The target is an Hsp90 cochaperone from Rhabditida, possibly a single domain of the full protein. Its binding site spans several short helices and the C-terminal tail, and the binder is a 93-residue minibinder.

Target sequence: MREWTKAKRAYEDALTIDPSNVEAIEGLRNCFRSNDEDPEKARERALEDPEVQAILRDPGMRLLLEQMSQDPGAVREHLQIPDIAAKLLKLREAGIIQMR

Starting binder: SIYLNFDKPPEELSDSEFDFLFWAYTGILGYLKEELEKEESPEDKRKVREIASELIELAEARGLGKFTELLKEVEETQSIEALEKFLEAVKNN

A model of the two together, with the target as the first chain:
Amino acid sequence: MREWTKAKRAYEDALTIDPSNVEAIEGLRNCFRSNDEDPEKARERALEDPEVQAILRDPGMRLLLEQMSQDPGAVREHLQIPDIAAKLLKLREAGIIQMR
Amino acid sequence: SIYLNFDKPPEELSDSEFDFLFWAYTGILGYLKEELEKEESPEDKRKVREIASELIELAEARGLGKFTELLKEVEETQSIEALEKFLEAVKNN
Repeated sequence: MREWTKAKRAYEDALTIDPSNVEAIEGLRNCFRSNDEDPEKARERALEDPEVQAILRDPGMRLLLEQMSQDPGAVREHLQIPDIAAKLLKLREAGIIQMR
Repeated sequence: SIYLNFDKPPEELSDSEFDFLFWAYTGILGYLKEELEKEESPEDKRKVREIASELIELAEARGLGKFTELLKEVEETQSIEALEKFLEAVKNN
């Protein structure tokens, strides 16, 4: 299930209340352009998810994500740890980790 | 940056982006194998199928044909046996 269906509805509700809401206008443009691959707006939408926020605040996850460009070999072994992999799965389901 | 966005086709990924996605998805398959060993779940099998499909795209983009065949079996069966074969092959290479 795609999370932007819920986000689209929330943005539409915000525009009903305040038609000049810039965040809601930009959010709706992102919902229509999810396949247009605007990475900045996709990032903003995903970062509003409270579950994603909790994962990204996890110190182990933050350290892992910061280390990936410095030592890919060490990152590889950490990515195999079940607790880390479970969190990575949740990030993928939220659209934070995606190929396209 | 606090968020990874691989908003591009697999052919355009840098080596570090590719390595991250490949190993992250491989780790997720290992986690899902353990979950399936505890309790068979249609939801977890669906996730295995979806992850295997994306790993096939990554493997094909880099010409990793040996992994592609093993991943196709994972995608088709979602079985613990297929997962074990793929995970062992990756571990030995």

The site mixes hydrophobic residues, such as M68, L79, L89, I96 and M99, with charged ones, such as R76, R92 and E93. The binder meets it with an N-terminal loop and its first two helices. All structures and effects on binding described here come from computation, not experiment.

Each round applies substitutions to the baseline, the best design so far. Substitutions are always in the binder, and the partners they contact are always target residues.

## Round 1: Y3W/D7N

In the binder's loop, Y3 rests against target R43 and I96, and D7 against P39. Predicted affinity is essentially unchanged, so the starting design remains the baseline. W3 finds no stable partner, while binder N7 and N5 form backbone hydrogen bonds with M99 and I96, respectively. These gains may offset the lost packing.

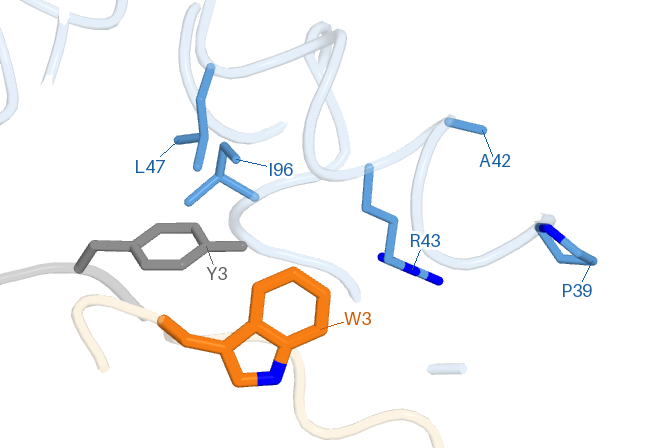
Y3W near target R43, L47 and I96, with the old side chain gray, the new one orange and target residues blue. In every panel, a dashed line is a polar contact in that particular model; the text counts only contacts that most of the models share.

## Round 2: L32Y/K47Y

L32 in helix 1 grazes target L89, and K47 in helix 2 forms a salt bridge with E93. The variant ranks about level with the baseline and is not kept. Y32 packs against L89, but the salt bridge disappears and the binder shifts, shedding other contacts. The result looks like an even trade.

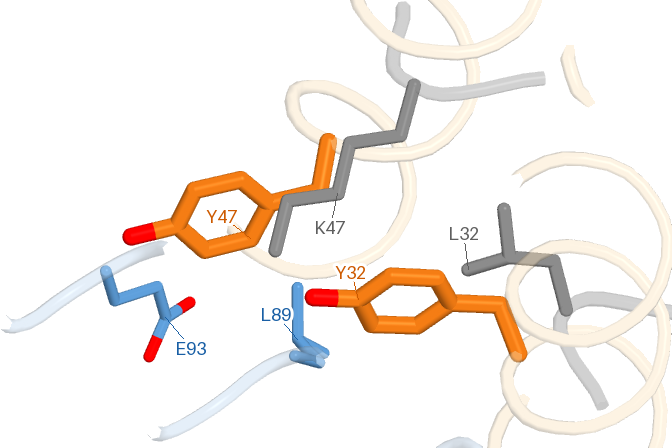
K47Y and L32Y with target L89 and E93.

## Round 3: Y3F/Y25K

Loop residue Y3 contacts target R43 and I96, while Y25 in helix 1 lies against R92. This pair is predicted to improve binding and becomes the baseline.

In a shifted pose, F3 only brushes I96. K25 packs against M99 and hydrogen-bonds to the backbone of M99 and R100. Its hold on the tail may outweigh repulsion from nearby R92, although neither substitution is tested alone.

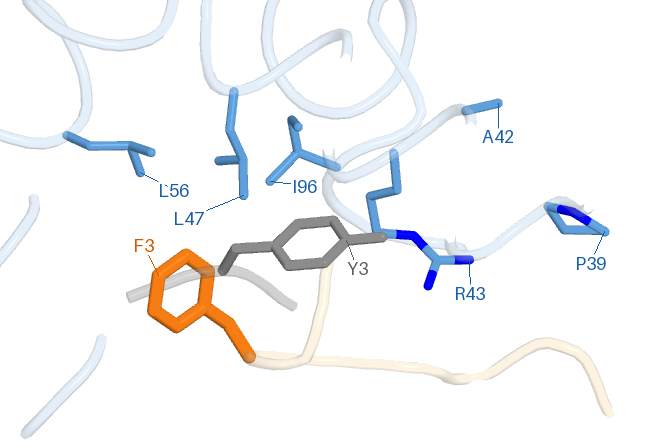
Y3F with target R43, L47, L56 and I96.

## Round 4: W23F/T26I/S53E

In helix 1, W23 lies against target R76 and hydrogen-bonds through its backbone to Q80, which T26 grazes. S53 in helix 2 has no stable partner. The variant outperforms the baseline in silico, and all three substitutions are carried forward alongside Y3F/Y25K.

The new residues make much the same contacts as the old, so local chemistry does not explain the gain. A better-seated loop might: binder L4 gains packing against S69 and a backbone hydrogen bond with I96, and F6 reaches P72.

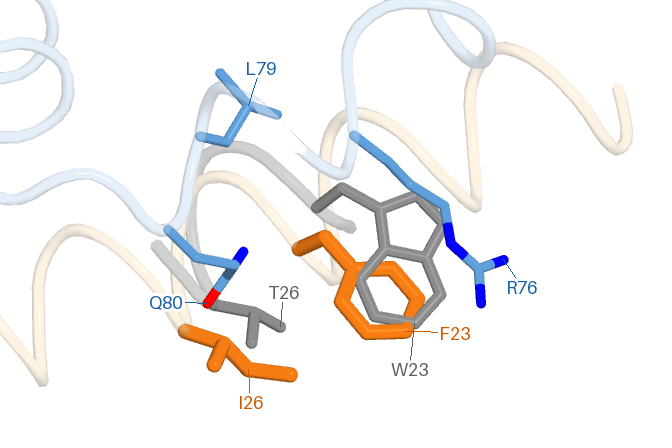
W23F and T26I beside target R76, L79 and Q80.

## Round 5: I2R/E57Q

Loop residue I2 lightly contacts target L56 and I96, and E57 in helix 2 pairs with R100. Predicted affinity falls, and the baseline stands. Neither new residue has a lasting contact, and binder L4 loses its bond to I96. Removing a salt bridge and placing a charge beside a hydrophobic patch could both contribute.

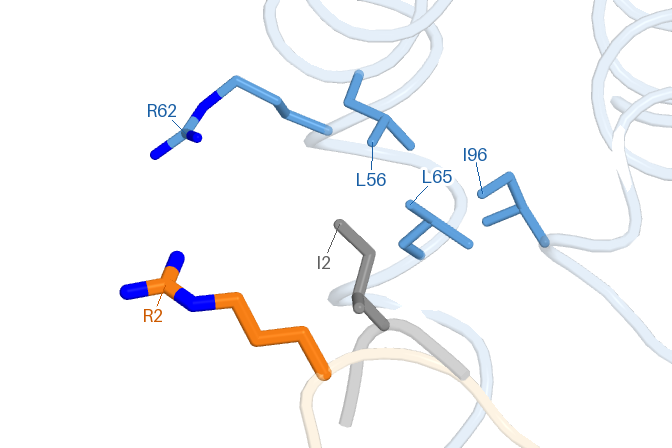
I2R with target L56, R62, L65 and I96.

## Round 6: F3L/K8R/E54L

In the baseline loop, F3 packs against target R43, L47 and I96, and K8 brushes R100. E54 in helix 2 forms salt bridges with R92 and R100. The variant ranks far worse and is dropped. It cannot be placed reliably on the target, so its contacts are unknown. Losing the acid between two arginines is one plausible cause.

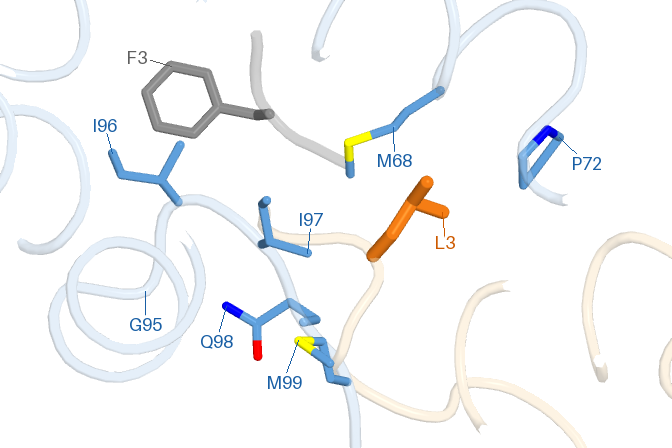
F3L overlaid on the baseline pose, with target M68, P72 and G95 through M99.

## Round 7: I2L/F6M/E50D

I2 grazes target L56 and I96. F6, also in the loop, packs against P72 and I97 and shares a backbone hydrogen bond with Q98, while E50 in helix 2 pairs with R92. These substitutions are predicted to impair binding severely and are discarded.

L2 reaches L65, but M6 only skims the tail and D50 loses the salt bridge. Methionine may not anchor the loop as the phenyl ring does, and aspartate may be too short to reach R92.

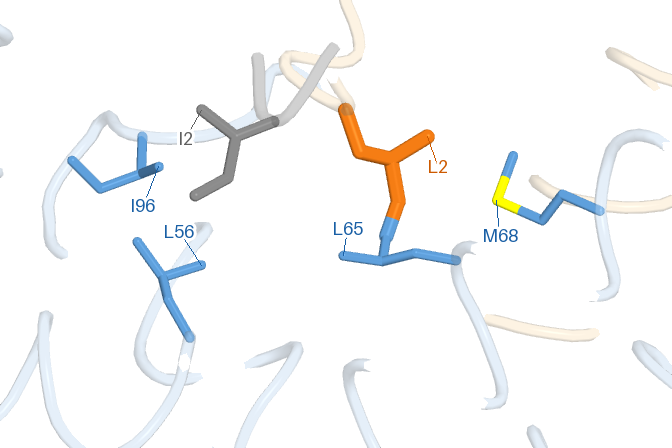
I2L near target L56, L65, M68 and I96.

## Round 8: I26R/Y31G/I51V

In helix 1, I26 brushes target Q80 and Y31 covers A86 and L89. I51 in helix 2 is in marginal contact with R92. Predicted affinity falls sharply, leaving the baseline in place. The binder adopts a different pose, with R26 against Q80, G31 just reaching P82 and V51 disengaged. Glycine removes a large packing surface and tends to destabilize helices, making it a likely contributor.

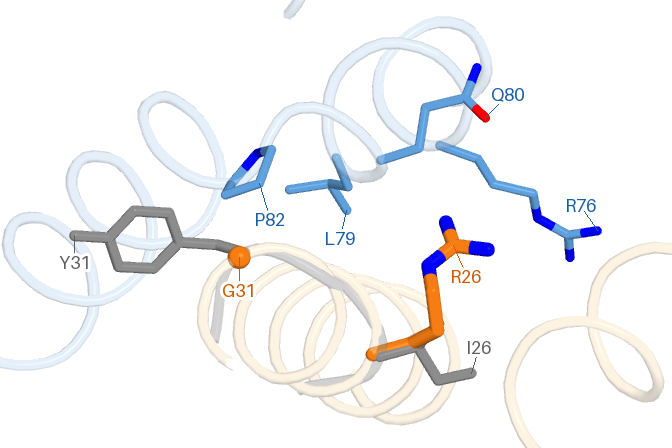
Y31G and I26R near target R76, L79, Q80 and P82, with the old binder overlaid on the new pose.

## Round 9: F3N/S16A/E17R

F3 sits against target R43, L47 and I96. Early in helix 1, S16 hydrogen-bonds to D71 and the G73 backbone, and E17 grazes P72. The variant underperforms badly in silico and is set aside. The pose shifts, N3 only brushes Q98, and neither A16 nor R17 holds a contact. Losing both the ring and the serine hydroxyl probably releases two separate anchors.

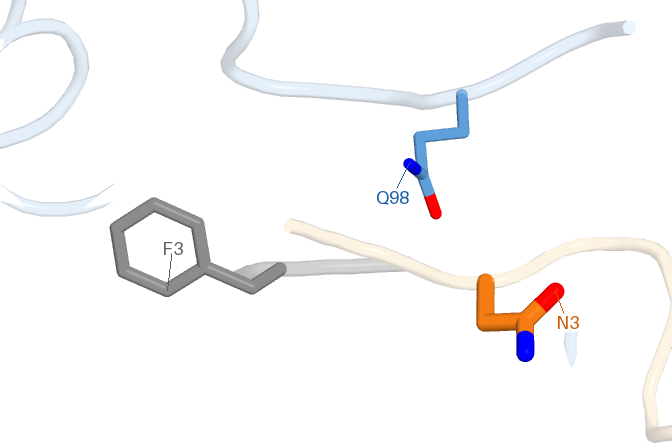
F3N and target Q98, with the old binder overlaid on the new pose.

## Round 10: F6D/F20Q

Loop residue F6 contacts target P72 and I97, while F20 in helix 1 nestles among M68, P72, V75 and L79. The pair ranks far worse and is not kept.

D6 moves to M99 and R100, hydrogen-bonding to their backbone. Q20 bonds to the M68 backbone and still touches P72, but no longer V75 or L79. New polar bonds apparently cannot replace aromatic packing on this hydrophobic surface.

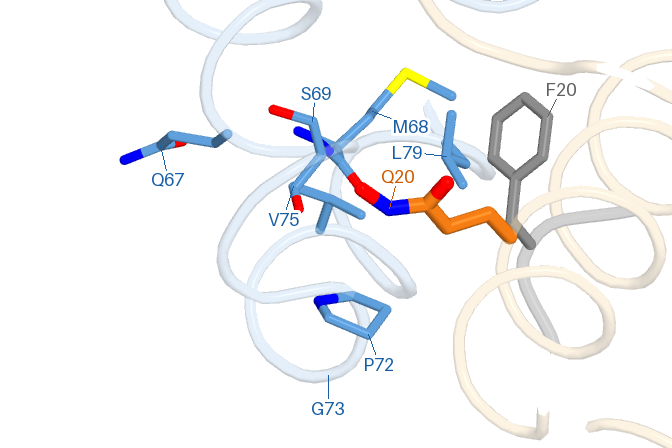
F20Q among target M68, P72, V75 and L79.

## Round 11: L4F/I28Y/Y31V

Loop residue L4 packs against target M68, S69 and I97. In helix 1, I28 touches L89, and Y31 touches A86 and L89. Together the substitutions are predicted to impair binding, so the baseline holds.

F4 adds L65, Y28 adds L88, R92 and M99, and V31 trades L89 for A85. However, binder F23 and K25 lose their hydrogen bonds to Q80 and M99. The redistributed bulk may unsettle helix 1.

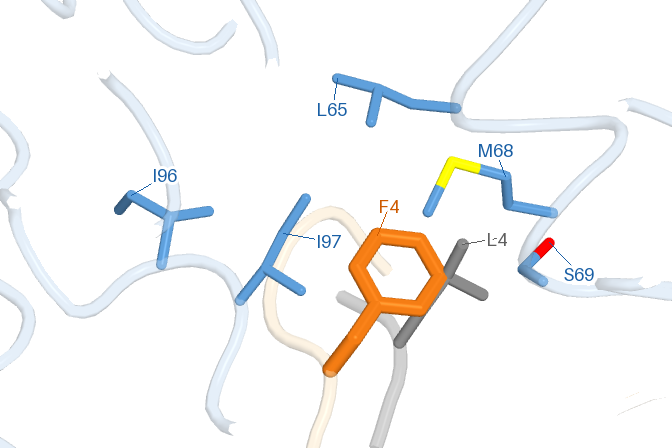
L4F with target L65, M68, S69, I96 and I97.

## Round 12: E17M/I28L

Both positions lie in helix 1, where E17 skims target P72 and I28 rests on L89. The variant underperforms in silico and is dropped. M17 has no stable partner, while L28 adds A85 and L88. Elsewhere, binder L4, F6 and S16 lose contacts with S69, P72 and D71, respectively, suggesting that the local gain comes at a cost across the interface.

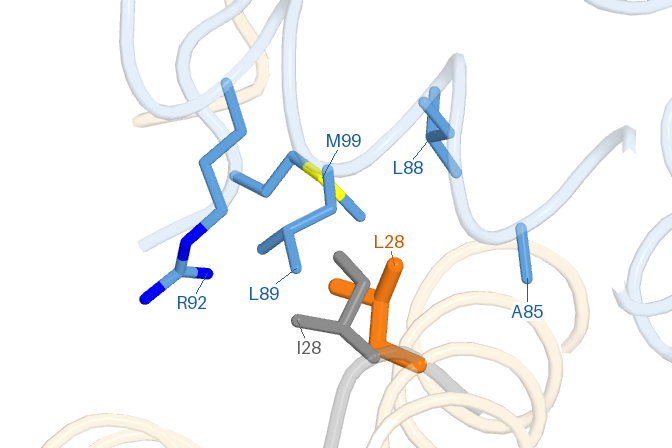
I28L beside target A85, L88 and L89.

## Round 13: K8H/G27D/I28L

Loop residue K8 grazes target R100. In helix 1, G27 lies just within reach of L79, Q80 and A85, and I28 contacts L89. Predicted affinity falls steeply, and the baseline is retained. No reliable binding pose emerges. Since I28L also appears in the milder loss of round 12, suspicion falls on the other substitutions, particularly an aspartate where there may be little room for a side chain.

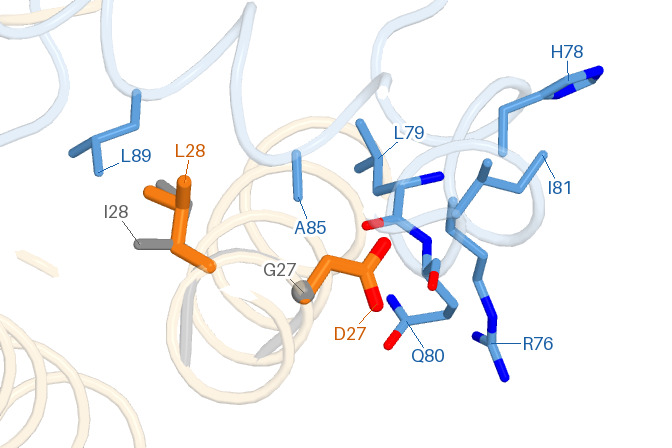
I28L and G27D overlaid on the baseline pose, with target L79, Q80, A85 and L89.

## Round 14: F3Y/L21G/L32F

F3 contacts target R43, L47 and I96. In helix 1, L21 lies against M99 and L32 brushes L89. This combination ranks far worse and is discarded.

Y3 keeps only R43 and G21 loses M99, although F32 packs against L89. The starting design accommodates tyrosine at position 3, so lost packing and helix stability from the glycine may matter too, but the effects cannot be separated.

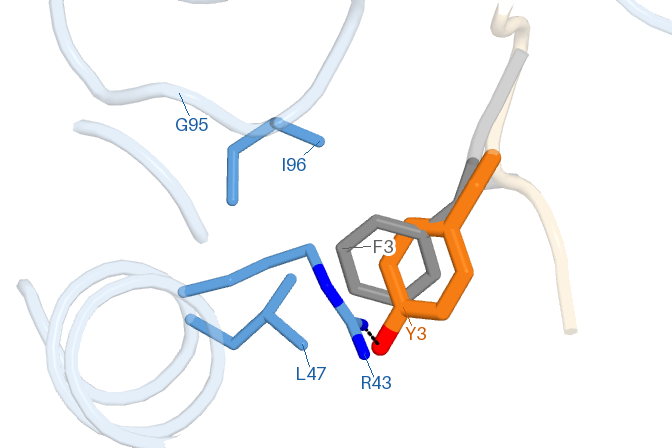
F3Y near target R43, L47, G95 and I96.

## Round 15: N5D/D7K/K8L

These loop residues follow the target's tail: N5 lies against Q98, D7 shares a backbone hydrogen bond with Q98 and contacts R100, and K8 skims R100. The substitutions are predicted to impair binding greatly and are not adopted. All three positions disengage as the pose shifts. Reversing the charge beside R100 may help push the loop away.

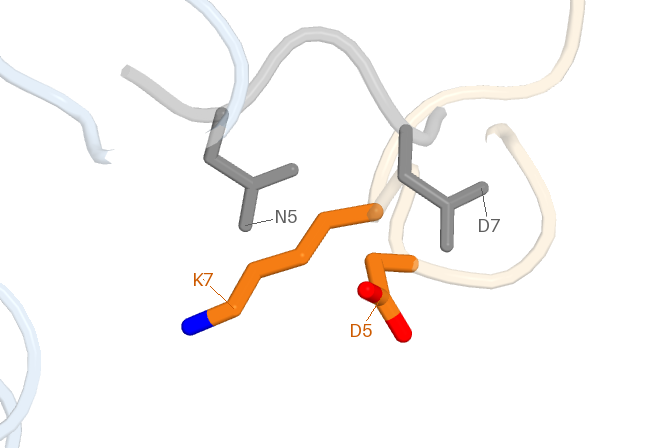
D7K and N5D, with the old binder overlaid on the new pose.

## Round 16: F3R/D7Q/G27N

In the loop, F3 meets target R43, L47 and I96, and D7 meets Q98 and R100. G27 in helix 1 grazes L79, Q80 and A85. In silico the variant underperforms by a wide margin, so the baseline stays. Its placement is too uncertain to assign contacts. R3 could be repelled by target R43, and N27, like the earlier aspartate, could crowd the interface.

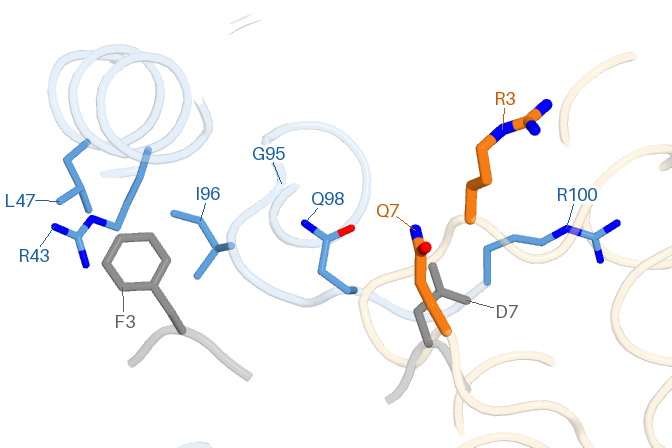
F3R and D7Q overlaid on the baseline pose, with target R43, L47, I96, Q98 and R100.

## Round 17: S1N/F20A

The N-terminal S1 brushes target S69, and F20 in helix 1 contacts M68, P72, V75 and L79. Predicted affinity falls, and the pair is set aside. N1 has no lasting contact, and A20 reaches only M68 and P72. As with glutamine at this position, V75 and L79 are lost, which suggests that the patch needs a large hydrophobic side chain.

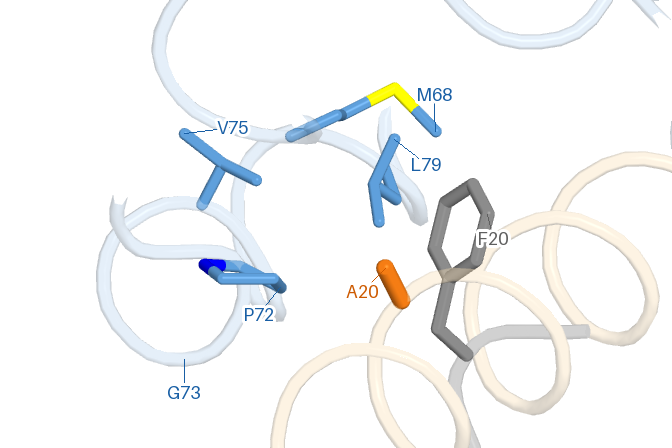
F20A among target M68, P72, V75 and L79.

## Round 18: D19W/E57Y

D19 in helix 1 forms a salt bridge with target R76, as E57 in helix 2 does with R100. The variant ranks far worse and is not carried forward. Neither aromatic residue finds a stable partner, and the binder's loop loses contacts too. These positions probably contribute through charge pairing, consistent with E57Q in round 5.

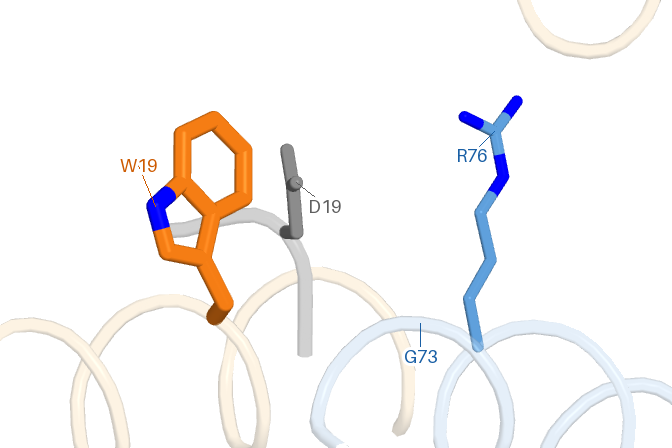
D19W beside target G73 and R76.

## Round 19: F6H/Y31L

Loop residue F6 packs against target P72 and I97, and Y31 in helix 1 against A86 and L89. The fall in predicted affinity is large, and the baseline is unchanged. There is no dependable pose to explain it. Histidine is more polar than phenylalanine and leucine is smaller than tyrosine, so packing may weaken at two distant points.

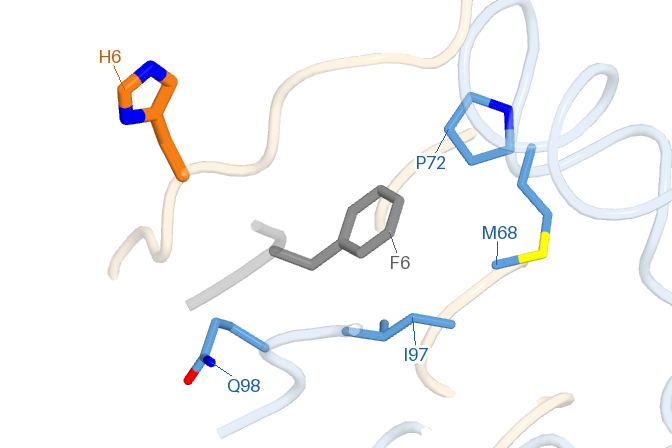
F6H overlaid on the baseline pose, with target M68, P72, I97 and Q98.

## The resulting design

The best design is the baseline from round 4, carrying Y3F/W23F/Y25K/T26I/S53E. It ranks far better than the start, and its interface is predicted with confidence.

Final binder: SIFLNFDKPPEELSDSEFDFLFFAKIGILGYLKEELEKEESPEDKRKVREIAEELIELAEARGLGKFTELLKEVEETQSIEALEKFLEAVKNN

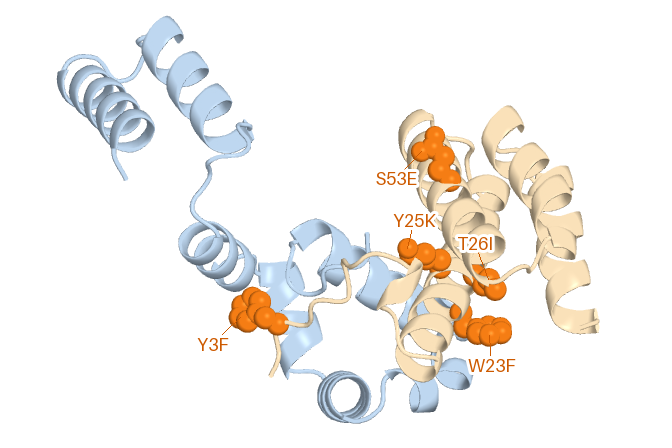
The final complex, with the target pale blue, the binder pale orange and side chains that differ from the start as orange spheres.

## What this target wants

The predictions favor a binder loop that lies along the target's tail, making backbone hydrogen bonds to I96 and Q98, with hydrophobic anchors at binder F3, L4 and F6. Because substitutions come in groups, preferences at single positions remain inferences.

In helix 1, they favor a large hydrophobic residue, F20, on the target patch of M68, P72, V75 and L79, with further packing from binder L21, F23, I28 and Y31. A small hydrogen-bonding S16 suits target D71 and G73, K25 reaches the tail's backbone, and glycine at position 27 appears to allow a close approach. Around this core, binder acids match target arginines: D19 with R76, E50 and E54 with R92, and E54 and E57 with R100.

The predictions disfavor polar replacements for the phenylalanines at positions 3, 6 and 20, glycine in place of helical packing residues, aspartate or asparagine at position 27, and removal or shortening of those acids. Extra local packing, as seen at position 28, is not favored when it comes with lost contacts elsewhere.